The starting design was a nanobody lying across a helix and a neighbouring strand of the bacterial ribosomal processing cysteine protease Prp.

Target: MLEIRILDKKDAICVRAEGHTGYAEEGKDIVCAGVSALLQTLLMWLAEEYGDRLEVEKRKGFLQVTFPAEEKSRFVFSVFLKGLREIERIYSKHLDIKEVKNDV

Starting nanobody: QVQLQESGGGLVQAGGSLRLSCAASGTTISRNLAGWYRQAPGKEREFVATISYTGRIRYADSVKGRFTISRDNAKNTVYLQMNSLKPEDTAVYYCAVLDVRISFDSEKSYYWGQGTQVTVSS

In silico complex, binder last:
Amino acid sequence: MLEIRILDKKDAICVRAEGHTGYAEEGKDIVCAGVSALLQTLLMWLAEEYGDRLEVEKRKGFLQVTFPAEEKSRFVFSVFLKGLREIERIYSKHLDIKEVKNDV
Amino acid sequence: QVQLQESGGGLVQAGGSLRLSCAASGTTISRNLAGWYRQAPGKEREFVATISYTGRIRYADSVKGRFTISRDNAKNTVYLQMNSLKPEDTAVYYCAVLDVRISFDSEKSYYWGQGTQVTVSS
């Protein structure tokens, strides 16, 4: 299972993806391919808009991205999150998404 | 192995010009976010300019209108043309590349050059 955790702070959003979708073997996992395409596109947009204000941490089975939270980034992120949620809805045994807001 | 090599720094009179170059190996500048940062003694490193894989350019307000970032994809090189230089532009200038690939393999996301000194005398 791939777990995506979204921490929504007042001035930043942190997206952490950890694990593996495990739908099929490498090169044939359509769930992994769909999630990867969405996350890759989001990261490319974030990098262009935020540059050095973008924090990225990568290792095997782990990706964490932190970006400034403002009207523009929230709007763009919501489009990608819609796509990720649809994949989760269809392949719920392979992708789990949780949003956590930092209220205090 | 990613390597970034800056060149073109030096001593120049106020009002003068310099052109910095950053040659990259082990990564493709045109597929990533490339840019210039600077650090004066006793200060934090600050953003100067970036050019993205779509050609979108950003400048710090302090250099806008005086500095121009560009790249040559055939040479895998990014440039910073610095005009109308001021004493406050004195700093070590660093080339940087942000690797935007999202593979889950463990790798560095940011690569930095060794820096090149720019000194602007009054």

Numbering runs sequentially along each chain, without an antibody scheme. All structures and binding effects here were computed, not measured, and may be mistaken.

The binder's CDR2 loop met the acidic end of the helix: S52 and T54 hydrogen-bonded to target E48, Y53 lay against target M44, and R56 formed a salt bridge with target E49. From CDR3, I102 nestled among target S36, L39, Q40, L43 and L63, while R101 and Y110 bonded along the strand. This design was the first lead.

With T to L at position 54, R to F at 58, F to M at 104 and S to A at 109, predicted binding was preserved. Binder F58 reached target Y50 and G51, but M104 gave up the phenylalanine's contacts around target K60. Gains and losses may have cancelled, and the lead stayed.

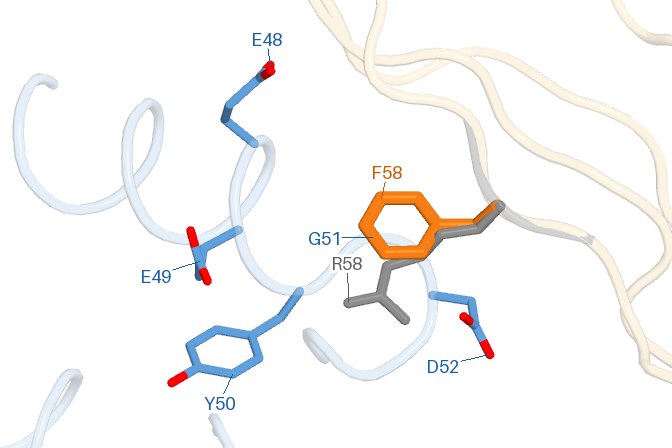
R to F at 58 near target E48 to D52, old binder overlaid on the new pose, with the old side chain gray, the new orange and target residues blue. In every panel, a dashed line is a polar contact in that particular model; a bond that most other predictions lack is treated as absent in the text.

For L to F at position 33, S to K at 52, Y to D at 53 and D to A at 105, predicted binding went sharply downward. No reliable pose emerged. Putting aspartate where tyrosine had touched target E48 may have introduced repulsion.

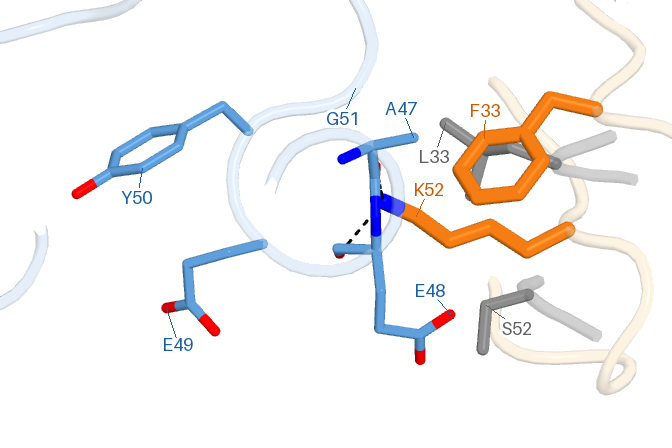
S to K at 52 and L to F at 33, near target A47 to G51.

The S to M mutant at position 109 likely engaged the target less well. Methionine kept the contact with target V56 and also reached L43 and K58, so touching more did not help. The site may suit a small side chain.

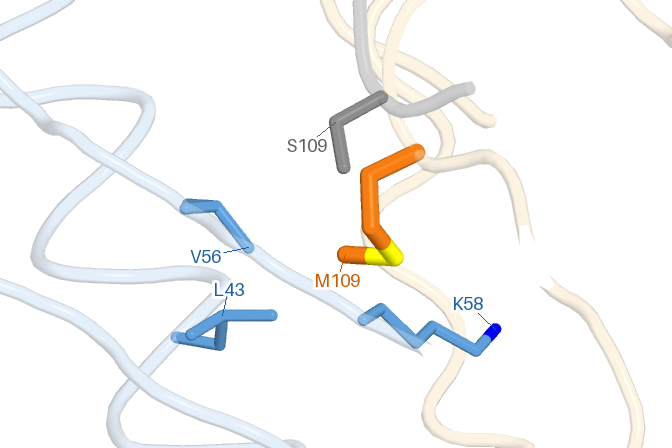
S to M at 109, with target L43, V56 and K58.

Under Y to M at position 53, R to Y at 58, I to P at 102 and S to L at 109, modelled binding was severely impaired, with no dependable placement. Proline lacks a backbone NH, which could have broken position 102's bond to target Q40.

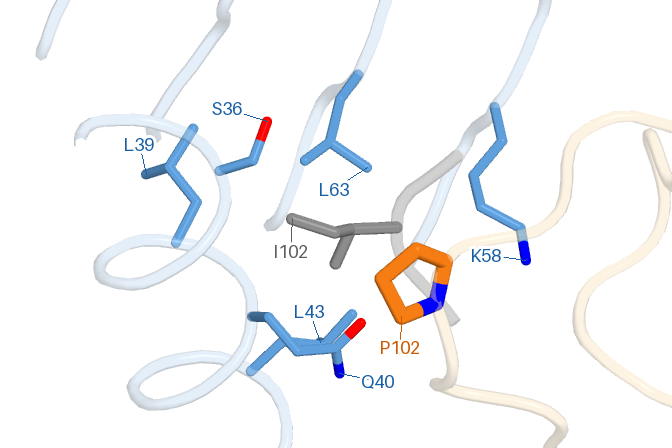
I to P at 102, overlaid on the earlier pose, near target L39, Q40 and L43.

S to E at position 52, V to Q at 100, I to L at 102 and F to S at 104 sent predicted binding steeply down. The pose became uncertain. Glutamate beside target E48 and polar glutamine against target M44 were both plausible liabilities.

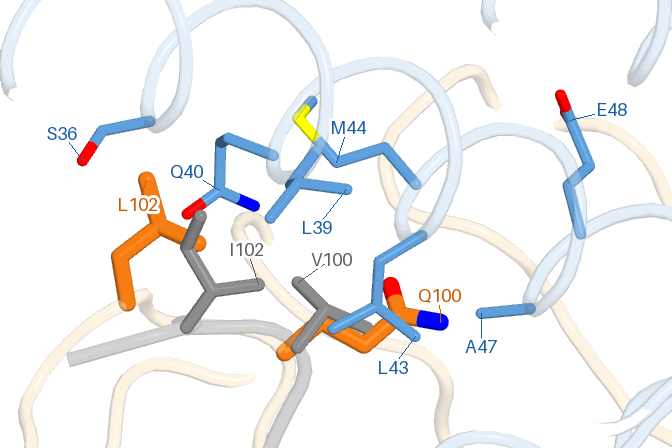
I to L at 102 and V to Q at 100, overlaid on the earlier pose, near target Q40, L43 and M44.

The mutant with T to N at position 54, I to N at 102, S to Q at 103 and S to Y at 106 likely lost much of its engagement. It found no convincing pose, perhaps because asparagine suited I102's largely hydrophobic seat poorly.

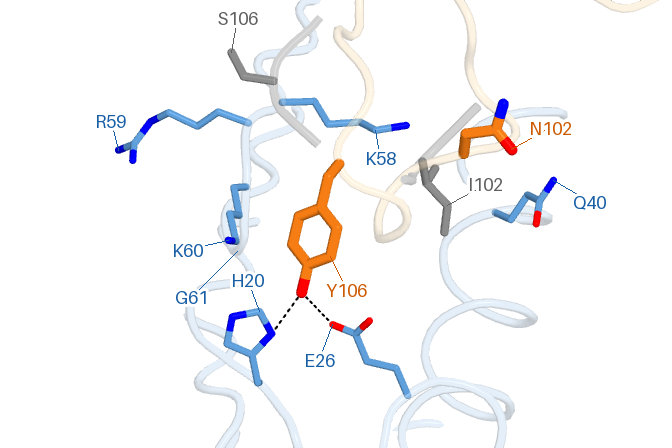
I to N at 102 and S to Y at 106, near target Q40 and K58 to G61.

Under L to T at position 33, S to N at 52, T to R at 54 and D to E at 99, predicted binding was badly impaired. Both hydroxyls that had bonded to target E48 were gone, a possible reason why no pose held.

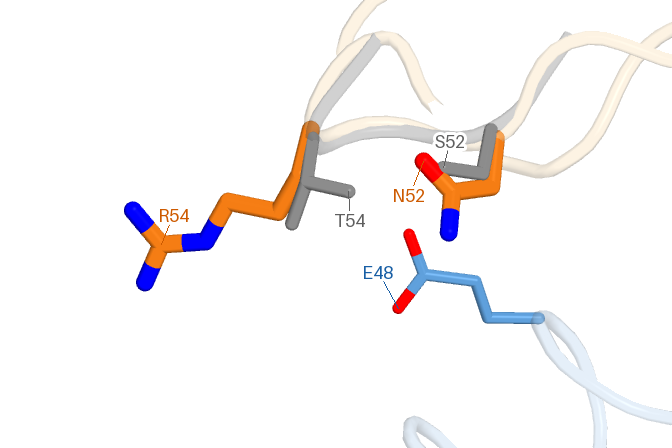
S to N at 52 and T to R at 54, overlaid on the earlier pose, beside target E48.

For Y to H at position 53, R to Y at 56 and E to W at 107, the computed direction was far downward. Docking became unreliable, possibly because tyrosine could not replace arginine's salt bridge to target E49.

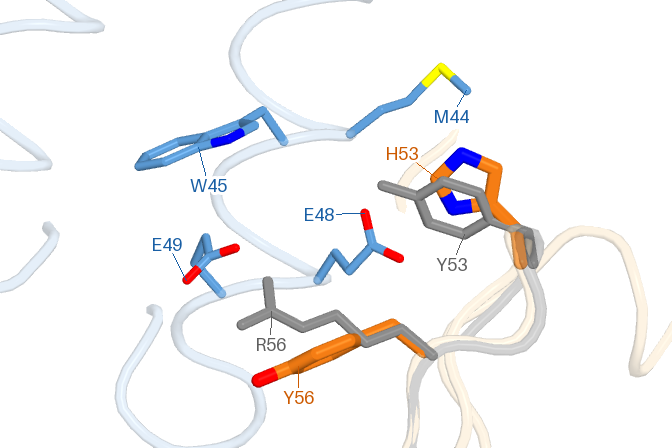
Y to H at 53 and R to Y at 56, overlaid on the earlier pose, near target M44, E48 and E49.

With S to Q at position 52, L to P at 98, F to I at 104 and D to Y at 105, engagement likely faded greatly. No trustworthy pose remained. Proline may have distorted CDR3 where leucine had touched target A47.

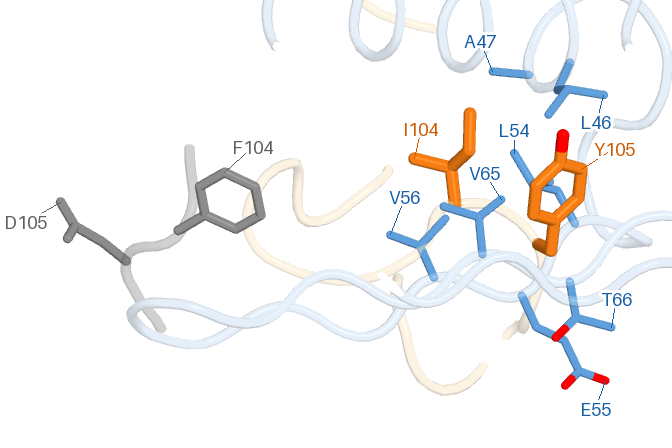
F to I at 104 and D to Y at 105, overlaid on the earlier pose, near target L54 to V56.

Under R to N at position 101, predicted binding improved, and this mutant became the current lead. Both residues bonded to target K58 through their backbone, so the contacts did not explain the gain. Removing a positive charge near that lysine may have helped.

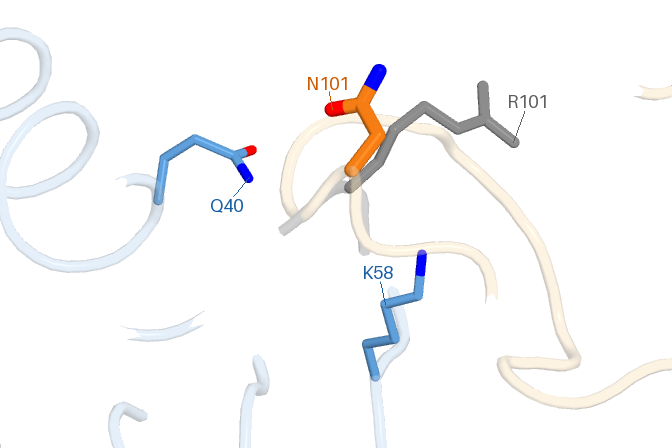
R to N at 101, with target Q40 and K58.

S to R at position 52, Y to S at 53, R to Q at 56 and S to E at 106 drove modelled binding far down, leaving no credible pose. Three replacements fell on residues that had held target E48, probably disrupting that attachment.

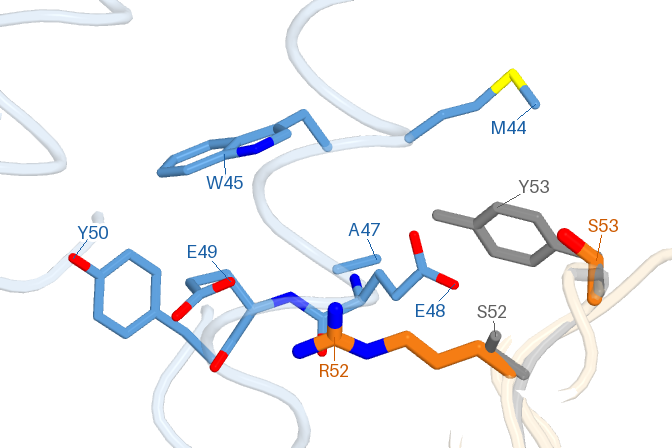
S to R at 52 and Y to S at 53, overlaid on the earlier pose, near target M44 and E48.

With R to N at position 58, K to R at 108 and S to A at 109, engagement likely intensified, making this the current lead. Binder position 58 lost a bond it had by then formed to target E49's backbone. However, A109 fitted against target V56 and K58, and binder L98 and Y110 also closed on V56, suggesting a snugger fit along the strand.

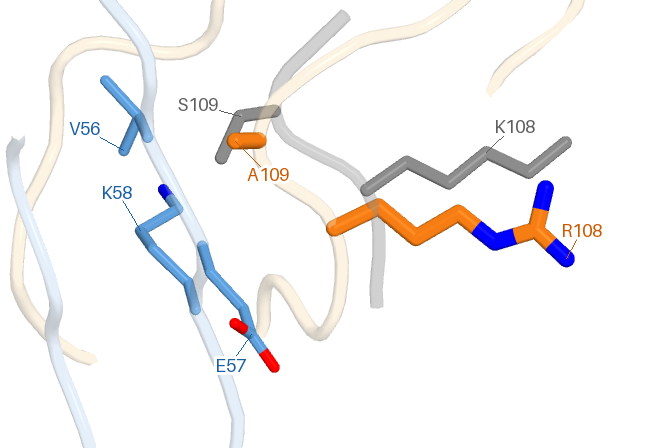
S to A at 109 and K to R at 108, beside target V56 to K58.

Under Y to R at position 53, N to F at 58 and N to R at 101, predicted binding was impaired. Binder F58 covered target E49 to G51, but R53 only grazed target M44 and E48. Binder D99 also lost the backbone bond and salt bridge it made to target K58 in the lead, which may have outweighed the new packing.

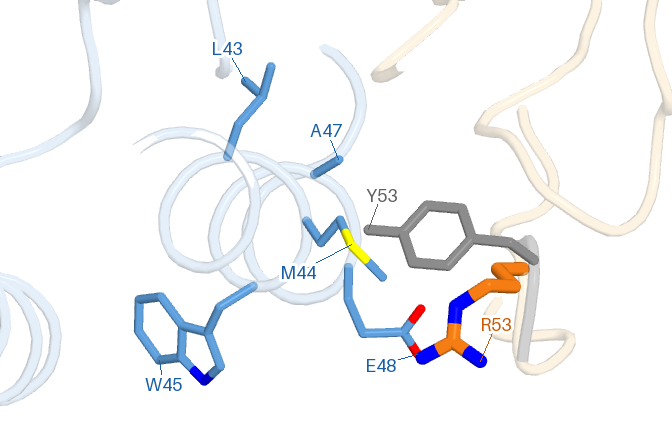
Y to R at 53, near target M44 and E48.

For T to Y at position 54, L to V at 98, D to E at 99 and S to E at 106, computed binding fell steeply. The replacements touched contacts with target E48, V56 and K58, and without a reliable pose the cause stayed unclear.

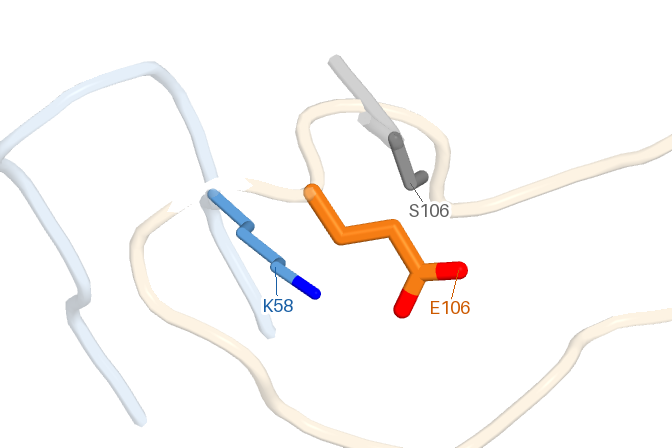
S to E at 106, near target K58.

The mutant with T to L at position 50, N to F at 58, N to R at 101 and E to G at 107 likely engaged more strongly and became the current lead. Binder L50 gained contact with target D52, while F58 covered target E49 to G51. The replacements at 58 and 101 had just appeared in a weaker mutant, so their company evidently mattered. Leucine and phenylalanine may together have shielded the turn after the helix.

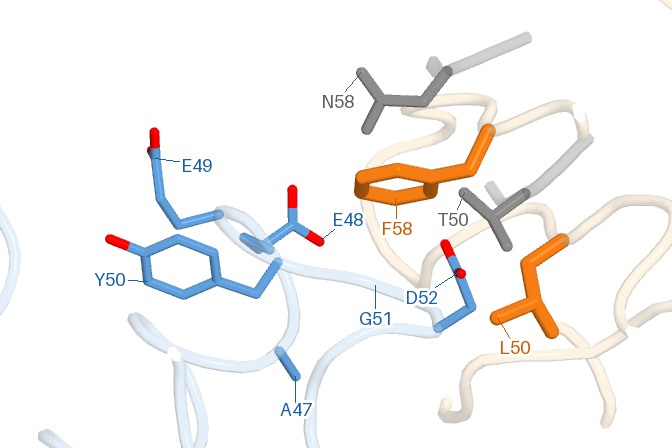
N to F at 58 and T to L at 50, near target E49 to D52.

Under Y to R at position 53, T to L at 54 and V to I at 100, predicted binding was preserved, and the lead stayed. Binder I100 reached target M44 as position 53 left it, perhaps an even exchange. Binder L54 still held target E48, now through its backbone.

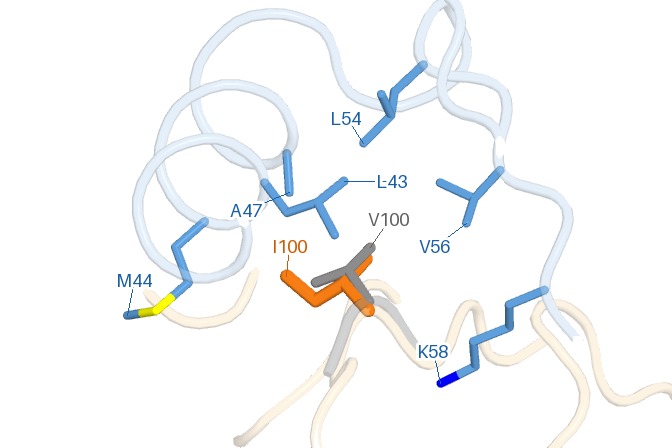
V to I at 100, near target L43, M44 and A47.

For Y to R at position 53, T to L at 54, L to I at 98 and F to Y at 104, the predicted direction was upward, giving a new current lead. The first two had just featured in a neutral mutant, pointing tentatively to CDR3. Although I98 left target V56, Y104 met target E26 where phenylalanine had ceased making steady contact, and binder S106 gained hydrogen bonds to target K58.

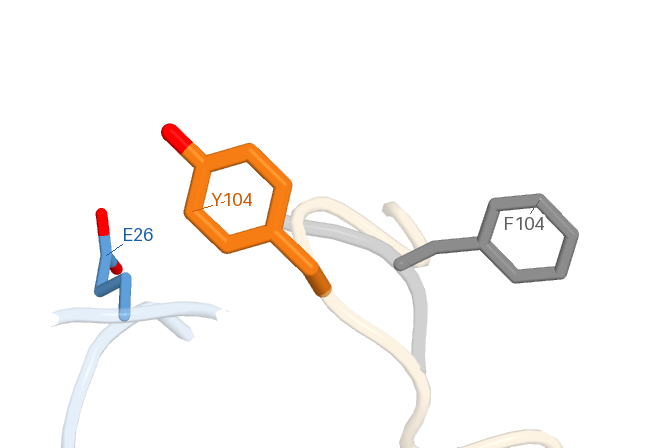
F to Y at 104, beside target E26.

The S to N mutant at position 52 likely engaged less well and was not kept. Asparagine bonded to target E48's backbone instead of its side chain. Binder R53 gained a salt bridge to E48, but binder L54 and R56 lost their bonds to it, suggesting that serine's compact hydroxyl fitted this network better.

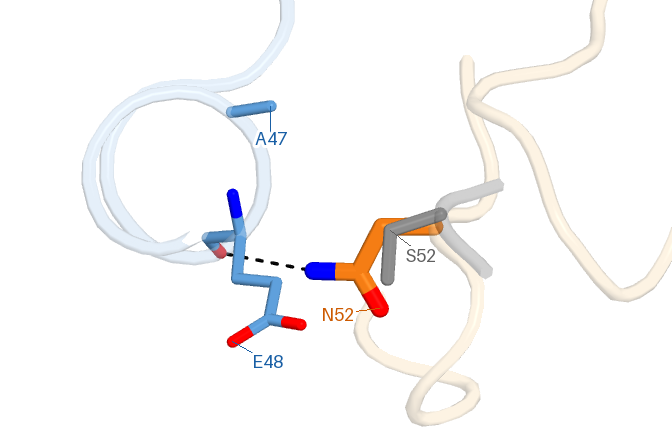
S to N at 52, with target A47 and E48.

The best design overall was therefore the lead carrying Y104, predicted to bind far better than the start, with a confidently modelled interface. It retained the replacements L50, R53, L54, F58, I98, Y104, G107, R108 and A109, with position 101 back to arginine.

Final nanobody: QVQLQESGGGLVQAGGSLRLSCAASGTTISRNLAGWYRQAPGKEREFVALISRLGRIFYADSVKGRFTISRDNAKNTVYLQMNSLKPEDTAVYYCAVIDVRISYDSGRAYYWGQGTQVTVSS

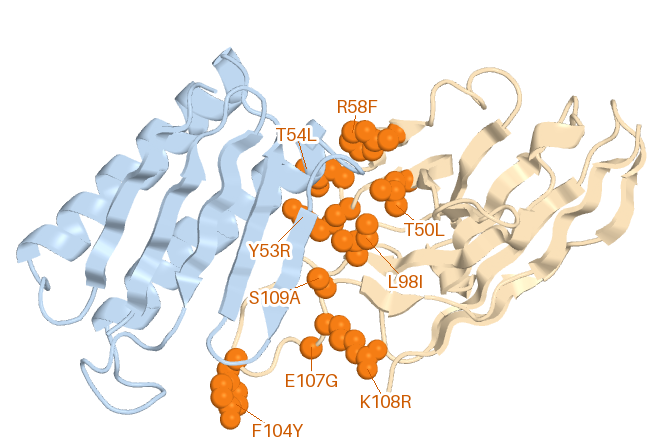
The final complex, target pale blue and binder pale orange, with side chains changed from the start as orange spheres.

The predictions favored a binder that held both the helix and the strand. At target E48 and E49, they favored small, hydrogen-bonding S52 and positively charged R56, with hydrophobic L50 and F58 over the adjoining turn. In the hollow by target L39 and L63, they favored branched, nonpolar I102, its backbone bonded to target Q40. Along the strand, they favored acidic D99 and the S106 hydroxyl for target K58, and small A109 with aromatic Y110 against target V56. Larger residues at binder positions 52 and 109 were disfavored, even as single replacements. Every mutant altering binder R56 or I102 also fared badly, though always alongside other changes, so keeping them was a less certain lesson.